The target is an Apple domain-containing protein from Scleractinia.

Target sequence: MVLTCRFPVLLTLCQMFSGLIAQHCSRQVSVYEMMLQRHIFKILIVETSNTLECLTACNDEKRCQSFNFVVSKNICEMNNRTKEARPEDFVLDSDRYYYGRVRNRVPLGSIPELPAESCKEIKASEGEQAVSGNYWFKSNLPKYAVLVHCDMKTEGKA

Starting binder sequence: NKRRQDLAAQVIQTVLQPSRERRAAAGIPATEEDKVEPPVKGGIREFNAPPDAVPDYYEEMRKLDAELEREEAAEAANQ

This is the structural model for those sequences.
């Protein structure tokens, strides 16, 4: 986990040489040279060579869980999953940064527009904060999400 | 960097935007990913990515990267 807030003095020289400006007071998780595959729902081509436009767009999008930033082309690939939810799809890519949404992220399965595929996925996505209850799941019928009960005391046990 | 972005936009339009039309022609009901969104003002270009088009997006972007690498190598050899 890389935190970019609260250390502007320590990061000043490194950020200038790397070309990365990371002055932000939010709890952001960025991982260079990694991407989350297969979960893109929206793609933006932004004008600047930094992630600020991507962060702003993701914060305005309720389905956004994370994004991949394509450095060579200034592309934001917005994902409807986090790396925690789908670790099998979190892979190396030298031209990308992965950015996990922390601020105001909608929990997986808490709205019908962000349906889960299993209780285990929700537990992985939300971690120890996952509570038992009803969550939205994708149904076989298009346009429909269904409520399913998850018992989080037994899900995701290693 | 502008040229790379324009080429990427062409790839995205070729692969992602028409997927909605193919699904409608096949009788698949429209979803949130199928909605047409207006361009974001200020030069940002925005594209919905239907799940069935995402593998083709990766494949075509890989082809574009390979072409750009070849062009850069050829230009370096000419200098």
């Amino acid at each position: 986990m890389v935190l970019t807030c609260r250390f502007p003095v320590l990061l000043t020289l490194c950020q200038m040489f790397s070309g990365l400006i990371a002055q932000h007071c939010s709890r952001q998780v960025s991982v260079y040279e990694m991407m989350l595959q297969r979960h893109i729902f929206k793609i933006l081509i932004v004008e600047t060579s930094n992630t600020l436009e991507c962060l702003t767009a993701c914060n305005d999008e309720k389905r956004c869980q994370s994004f991949n930033f394509v450095v060579s082309k200034n592309i934001c690939e917005m994902n409807n999953r986090t790396k925690e939810a789908r670790p099998e799809d979190f892979v190396l890519d030298s031209d990308r940064y992965y950015y996990g949404r922390v601020r105001n992220r909608v929990p997986l399965g808490s709205i019908p527009e962000l349906p889960a595929e299993s209780c285990k996925e929700i537990k992985a996505s939300e971690g120890e904060q996952a509570v038992s209850g009803n969550y939205w799941f994708k149904s076989n019928l298009p346009k429909y999400a269904v409520l399913v009960h998850c018992d989080m005391k037994t899900e995701g046990k290693a | 960097n502008k040229r790379r972005q324009d080429l990427a936009a062409q790839v995205i339009q070729t692969v992602l935007q028409p997927s909605r039309e193919r699904r409608a022609a096949a009788g698949i009901p429209a979803t949130e990913e199928d909605k047409v969104e207006p361009p974001v003002k200020g030069g940002i270009r925005e594209f919905n990515a239907p799940p069935d088009a995402v593998p083709d997006y990766y494949e075509e972007m890989r082809k574009l990267d390979a072409e750009l690498e070849r062009e850069e190598a050829a230009e370096a050899a000419n200098q």

Every structure and outcome here is a computed view of the interface, and none is a laboratory measurement.

The first mutant combines I12Y, in the binder's first helix, with G42K, in a loop, and its binding is expected to fall far below that of the starting design. Before the change, I12 rests against target I45 and G42 grazes target E47. Afterward, the binder cannot be placed reliably. The tyrosine may be too bulky, or the loop may need glycine's flexibility, but the pair does not separate these possibilities. The starting design remains the incumbent.

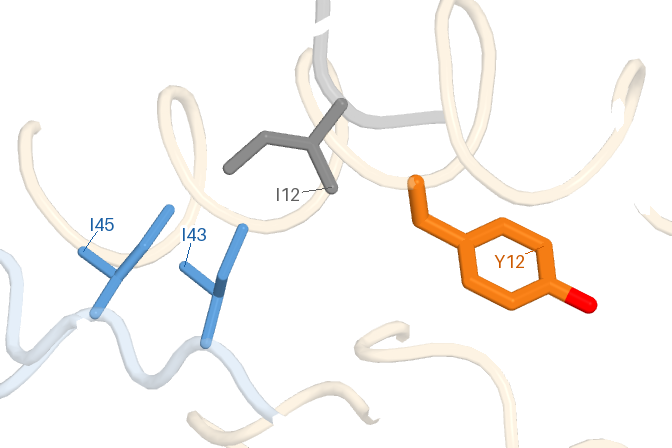
I12Y is overlaid on the earlier design's pose near target I43 and I45, with the old side chain gray, the new one orange and target residues blue. These views use one predicted model apiece and draw its polar contacts as dashes; the description keeps to bonds found in a majority of the models.

With Q13K in the first helix and K35R in a loop, the next mutant is predicted to perform better than the incumbent. Neither position touches the target consistently, before or after. Elsewhere, binder L64 comes to lie against target K73, so any benefit is probably indirect. Both substitutions are carried forward.

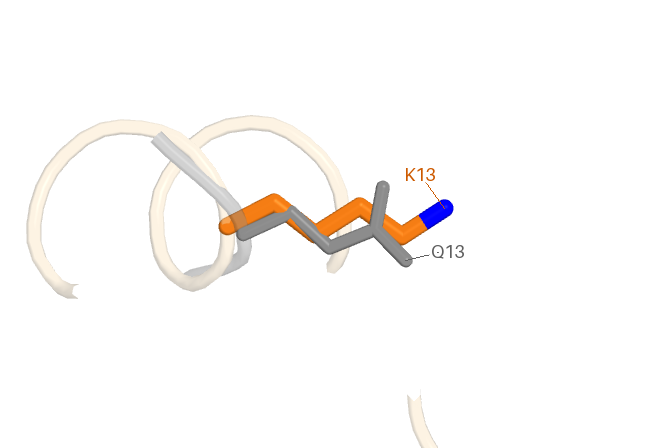
Q13K is shown with no target residue close enough to draw.

For M61K, in the second helix, the predicted result is a large loss. Binder M61 lies against target K73, and the lysine mutant has no dependable bound arrangement. Methionine can cover the hydrocarbon stem of a lysine without adding charge, whereas the substitution likely brings two positive charges together. M61 stays.

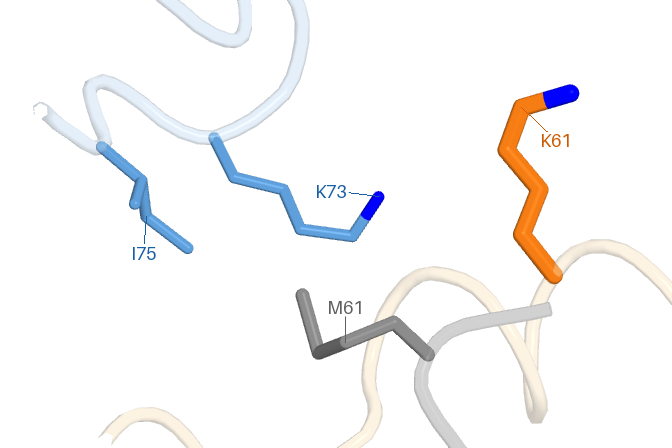
M61K is overlaid on the earlier design's pose beside target K73 and I75.

Pairing I12Y with Y57W, in the second helix, is strongly unfavorable in the prediction. In the incumbent, I12 only brushes target I43 and I45, while Y57 nestles against target I40, I43 and E77 and hydrogen bonds to E77. The mutant's position on the target is unresolved. Tryptophan is larger and lacks the tyrosine hydroxyl, which could spoil that fit. However, I12Y has now appeared in two such mutants, so Y57W cannot be blamed alone. Neither is kept.

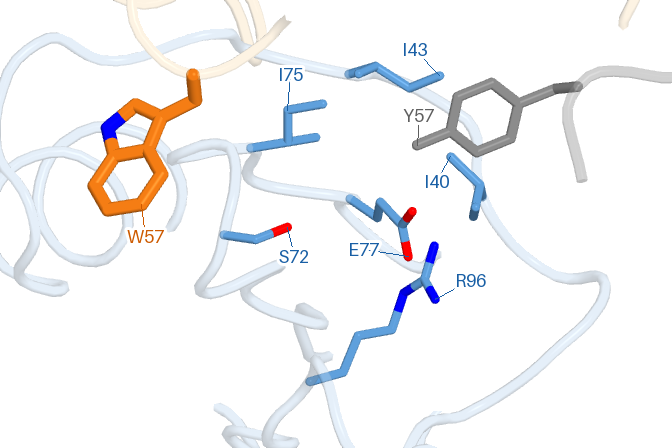
Y57W is overlaid on the earlier design's pose among target residues including I40, I43 and E77.

With A49M, in the loop after the second strand, and P55D, in the second helix, the binder's modelled hold is stronger. Like alanine, M49 contacts target I40, F41 and I43 and makes a backbone hydrogen bond with F41, but it also reaches K42. D55 sits lightly against target R38, where proline had no lasting contact. A longer nonpolar side chain and an acid near an arginine are both plausible gains, though their shares are unknown. Binder V54 and L64 lose their contacts with target I40 and K73, respectively. This mutant becomes the incumbent.

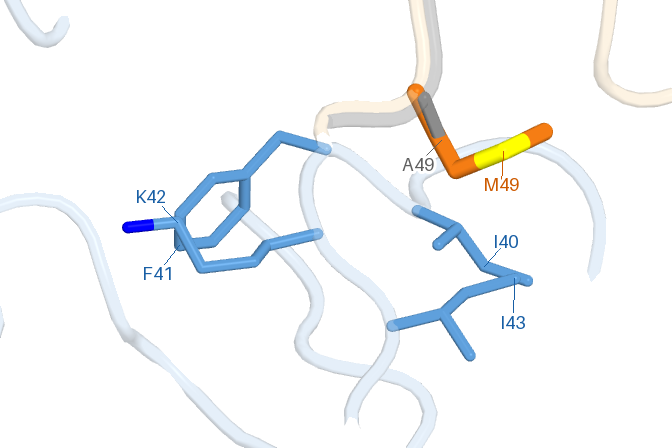
A49M is shown with target I40, F41, K42 and I43.

Adding T14N in the first helix and E67V in the second is expected to increase binding again. Neither site engages the target in either form, and binder M49 gives up its contact with target K42. The contacts do not explain the gain. Both substitutions join the incumbent.

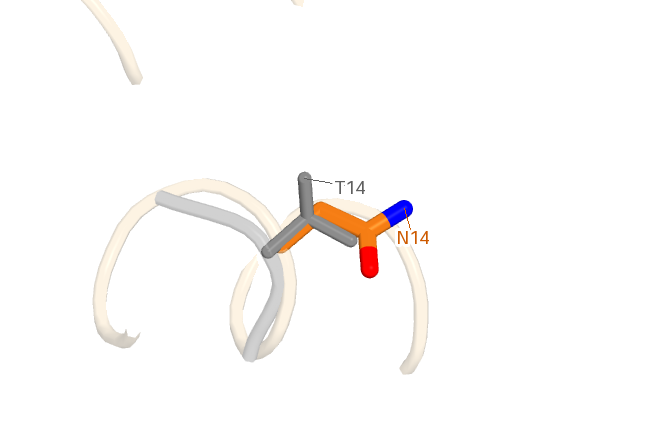
T14N is shown with no target residue near enough to appear.

The mutant carrying Y57R and Y58M, neighbors in the second helix, is predicted to perform far worse. Besides the contacts of Y57 with target I40, I43 and E77, the incumbent has Y58 lying against target M35, Q37 and I40 and hydrogen bonding to the backbone of R38. Without the tyrosines, no credible complex emerges. Each offers a flat ring and a polar tip, a combination that probably suits this partly nonpolar surface better than flexible side chains do. Both tyrosines stay.

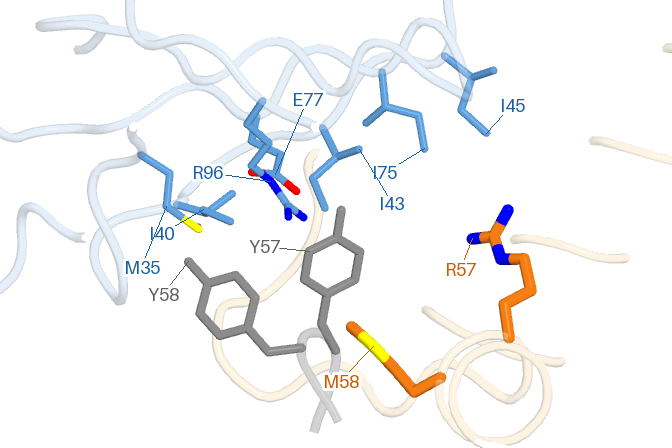
Y57R and Y58M are overlaid on the earlier design's pose near target residues including M35, I40, I43 and E77.

For R45Q, in the binder's second strand, the prediction is essentially no change. Arginine leans on target I45 and shares a backbone hydrogen bond with it. Glutamine loses the side-chain contact but keeps the bond, suggesting that the main chain matters most here. The incumbent is unchanged.

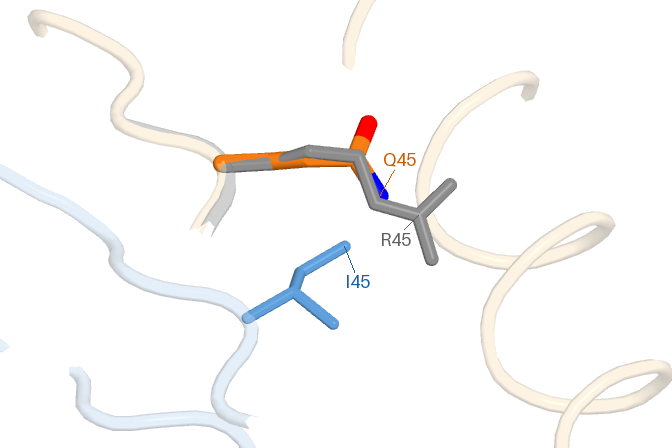
R45Q is shown beside target I45.

G43L, in the loop leading into that strand, is computed to be unfavorable. Glycine just skims target I45 and E47, whereas leucine presses against E47. More contact need not help: a nonpolar group may hinder the hydration of that acid, and leucine restricts the backbone more than glycine does. G43 is retained.

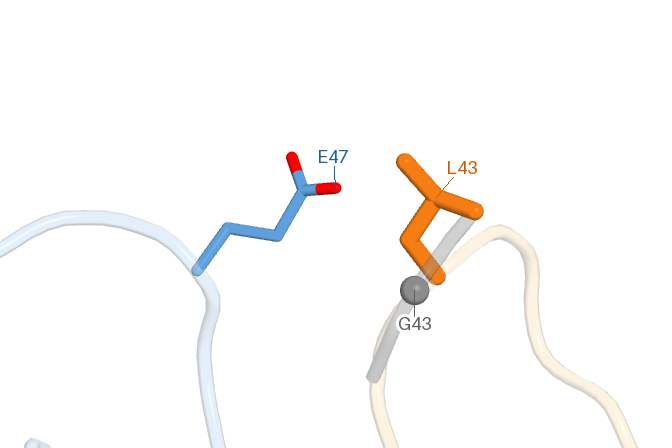
G43L is shown beside target E47.

With R4L in the first helix and I44W in the second strand, the predicted grip is weaker. W44 touches target L44 and V46, just as isoleucine does. Position 4 moves from the fringe of target S72 and K73 onto I45, V46 and E47. Binder L7 gains contact with target I45 and I75, and binder F47 with I43. Meanwhile, binder Q5 loses its contact with target I45 and its hydrogen bonds to the backbone of V46 and K73. The helix seems to shift, and the new packing apparently does not repay the loss. Neither substitution is adopted.

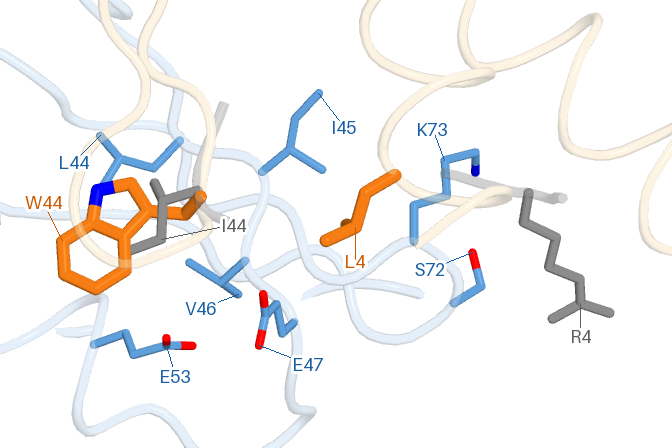
I44W and R4L are shown with target residues including L44, I45, V46 and E47.

Combining Q5E, in the first helix, with N48D, in the second strand, is expected to decrease binding. E5 keeps none of glutamine's contacts, plausibly because a carboxylate cannot donate hydrogen bonds to backbone carbonyls. Binder R4 and L7 settle on target I45 instead. Where N48 only grazes target F41 and K42, D48 forms salt bridges with K42 and R63, but binder E46 loses its own bridge to K42. The new charge thus partly replaces an existing interaction. The incumbent stands.

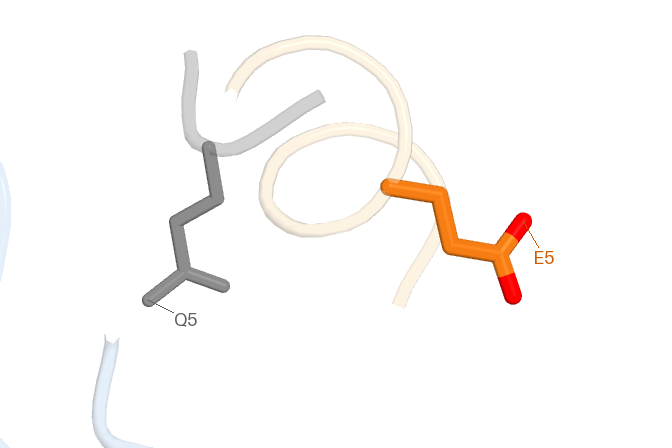
Q5E is shown with the old binder overlaid on the new pose and no target residue close enough to draw.

P39I, in the binder's first strand, is predicted to outperform the incumbent. Neither residue contacts the target steadily, and binder V54 and Y58 lose contacts with target R38 and Q37, respectively, so the interface offers no explanation. Isoleucine generally suits a strand better than proline, which may help the binder's own fold. P39I is carried forward.

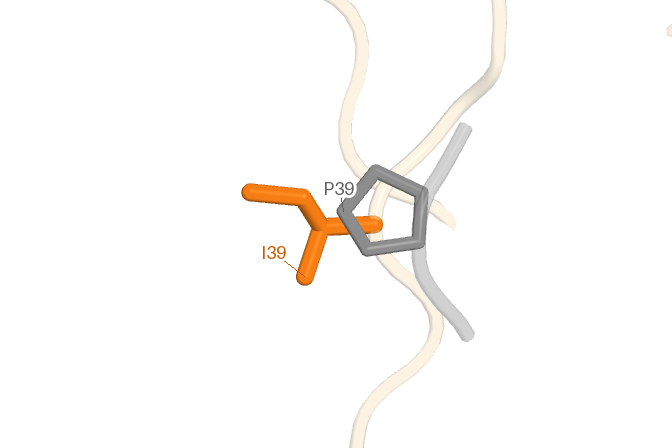
P39I is shown with no target residue within drawing range.

For Q5L with D55N, in the first and second helices, the predicted verdict is about even. Leucine cannot make glutamine's hydrogen bonds, but it stays on target I45 and also lies against K73 and N74. N55 turns a faint contact with target R38 into a hydrogen bond. Target I45 gains binder I12 as a partner and loses the side chain of binder R45. Packing may compensate at position 5, or the two substitutions may offset each other. Neither is kept.

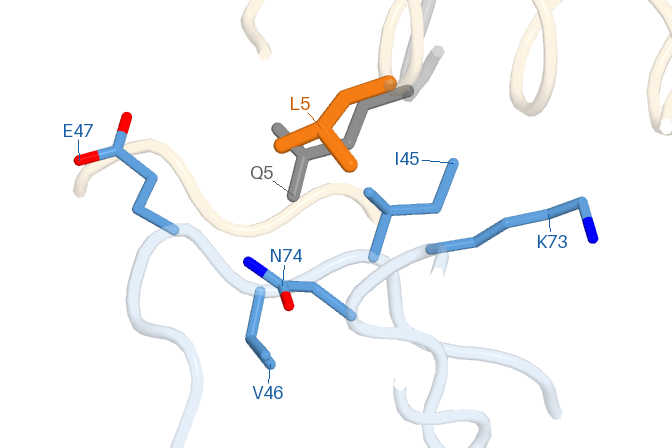
Q5L is shown with target I45, V46, E47, K73 and N74.

I12F, alone in the first helix, is unfavorable in the model. Isoleucine brushes target I43 and I45, but phenylalanine makes no lasting contact. Binder Q5 again loses its packing and hydrogen bonds, while binder R4 and L7 move onto target I45. An aromatic ring here appears to displace the helix, an inference that also fits both I12Y mutants. I12 stays.

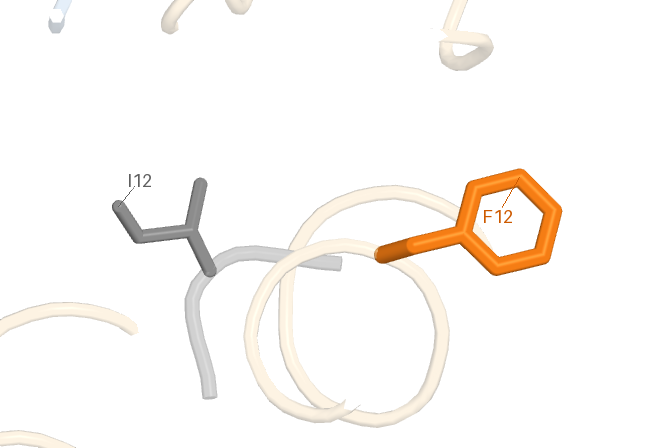
I12F is shown with the old binder overlaid on the new pose and no target residue near enough to appear.

With N1Q at the amino terminus and R45K in the second strand, the modelled hold is about the same. Position 1 loses its slight contact with target S72 and N74, and binder D34 gains a salt bridge to target K143. Like glutamine earlier, K45 keeps the backbone bond to target I45 without the side-chain contact. The incumbent remains.

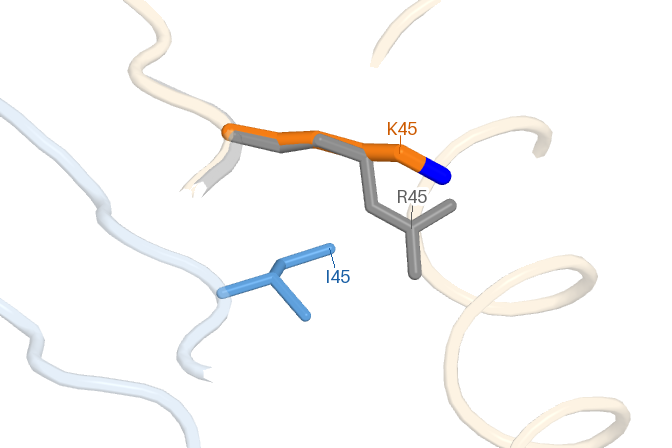
R45K is shown beside target I45.

E33W, in a loop, together with F47L, in the second strand, is expected to reduce binding sharply. In the incumbent, E33 lies at the edge of target R63, while F47 rests on target I45 and hydrogen bonds to I43 through its backbone. The mutant has no trustworthy placement. Leucine could form the same backbone bond, so the lost ring or the bulky tryptophan is a likelier cause. Neither is carried forward.

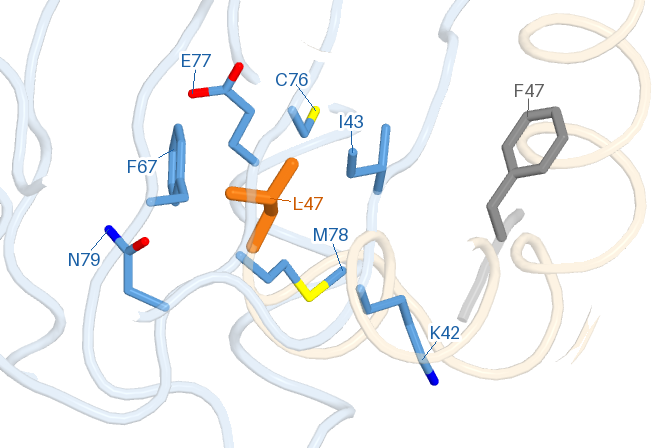
F47L is overlaid on the earlier design's pose near target residues including K42, I43 and E77.

The best design overall is the incumbent left by P39I, which also carries Q13K, T14N, K35R, A49M, P55D and E67V. It is predicted to bind far better than the start, with a confidently modelled interface.

Final binder sequence: NKRRQDLAAQVIKNVLQPSRERRAAAGIPATEEDRVEPIVKGGIREFNMPPDAVDDYYEEMRKLDAVLEREEAAEAANQ

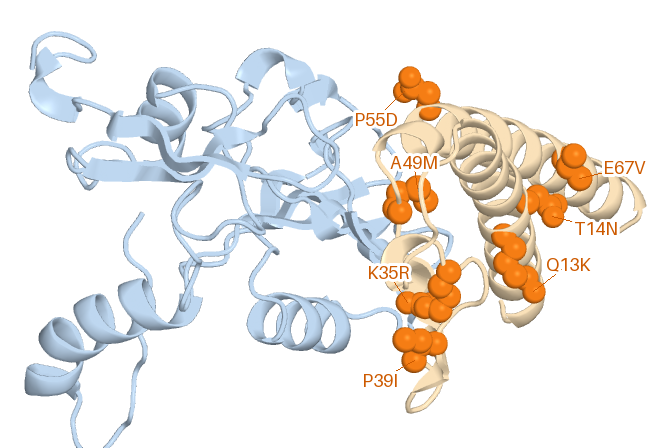
The final complex shows the target in pale blue and the binder in pale orange, with side chains that differ from the start as orange spheres.

The predictions favor a binder that pairs its backbone with target F41, I43 and I45, here through binder M49, F47 and R45. Position 45 tolerates glutamine or lysine. Around this pairing, the favored design covers the target's nonpolar strand residues with binder I44, F47 and M49, and sets the acid E46 against target K42. Binder Y57 and Y58 supply rings against target I40 and hydrogen bonds to E77 and the backbone of R38, although they and F47 are replaced only in double mutants. Near target K73, the favored arrangement is nonpolar M61 and L64 with acidic D65. Binder position 5 suits glutamine, which bonds to the target backbone, and perhaps leucine.

The predictions argue against lysine at binder position 61, aromatic rings at 12, leucine in place of G43 and, less certainly, an acid at 5. They also favor attention to positions away from the target, since several gains come from residues that make no steady contact with it.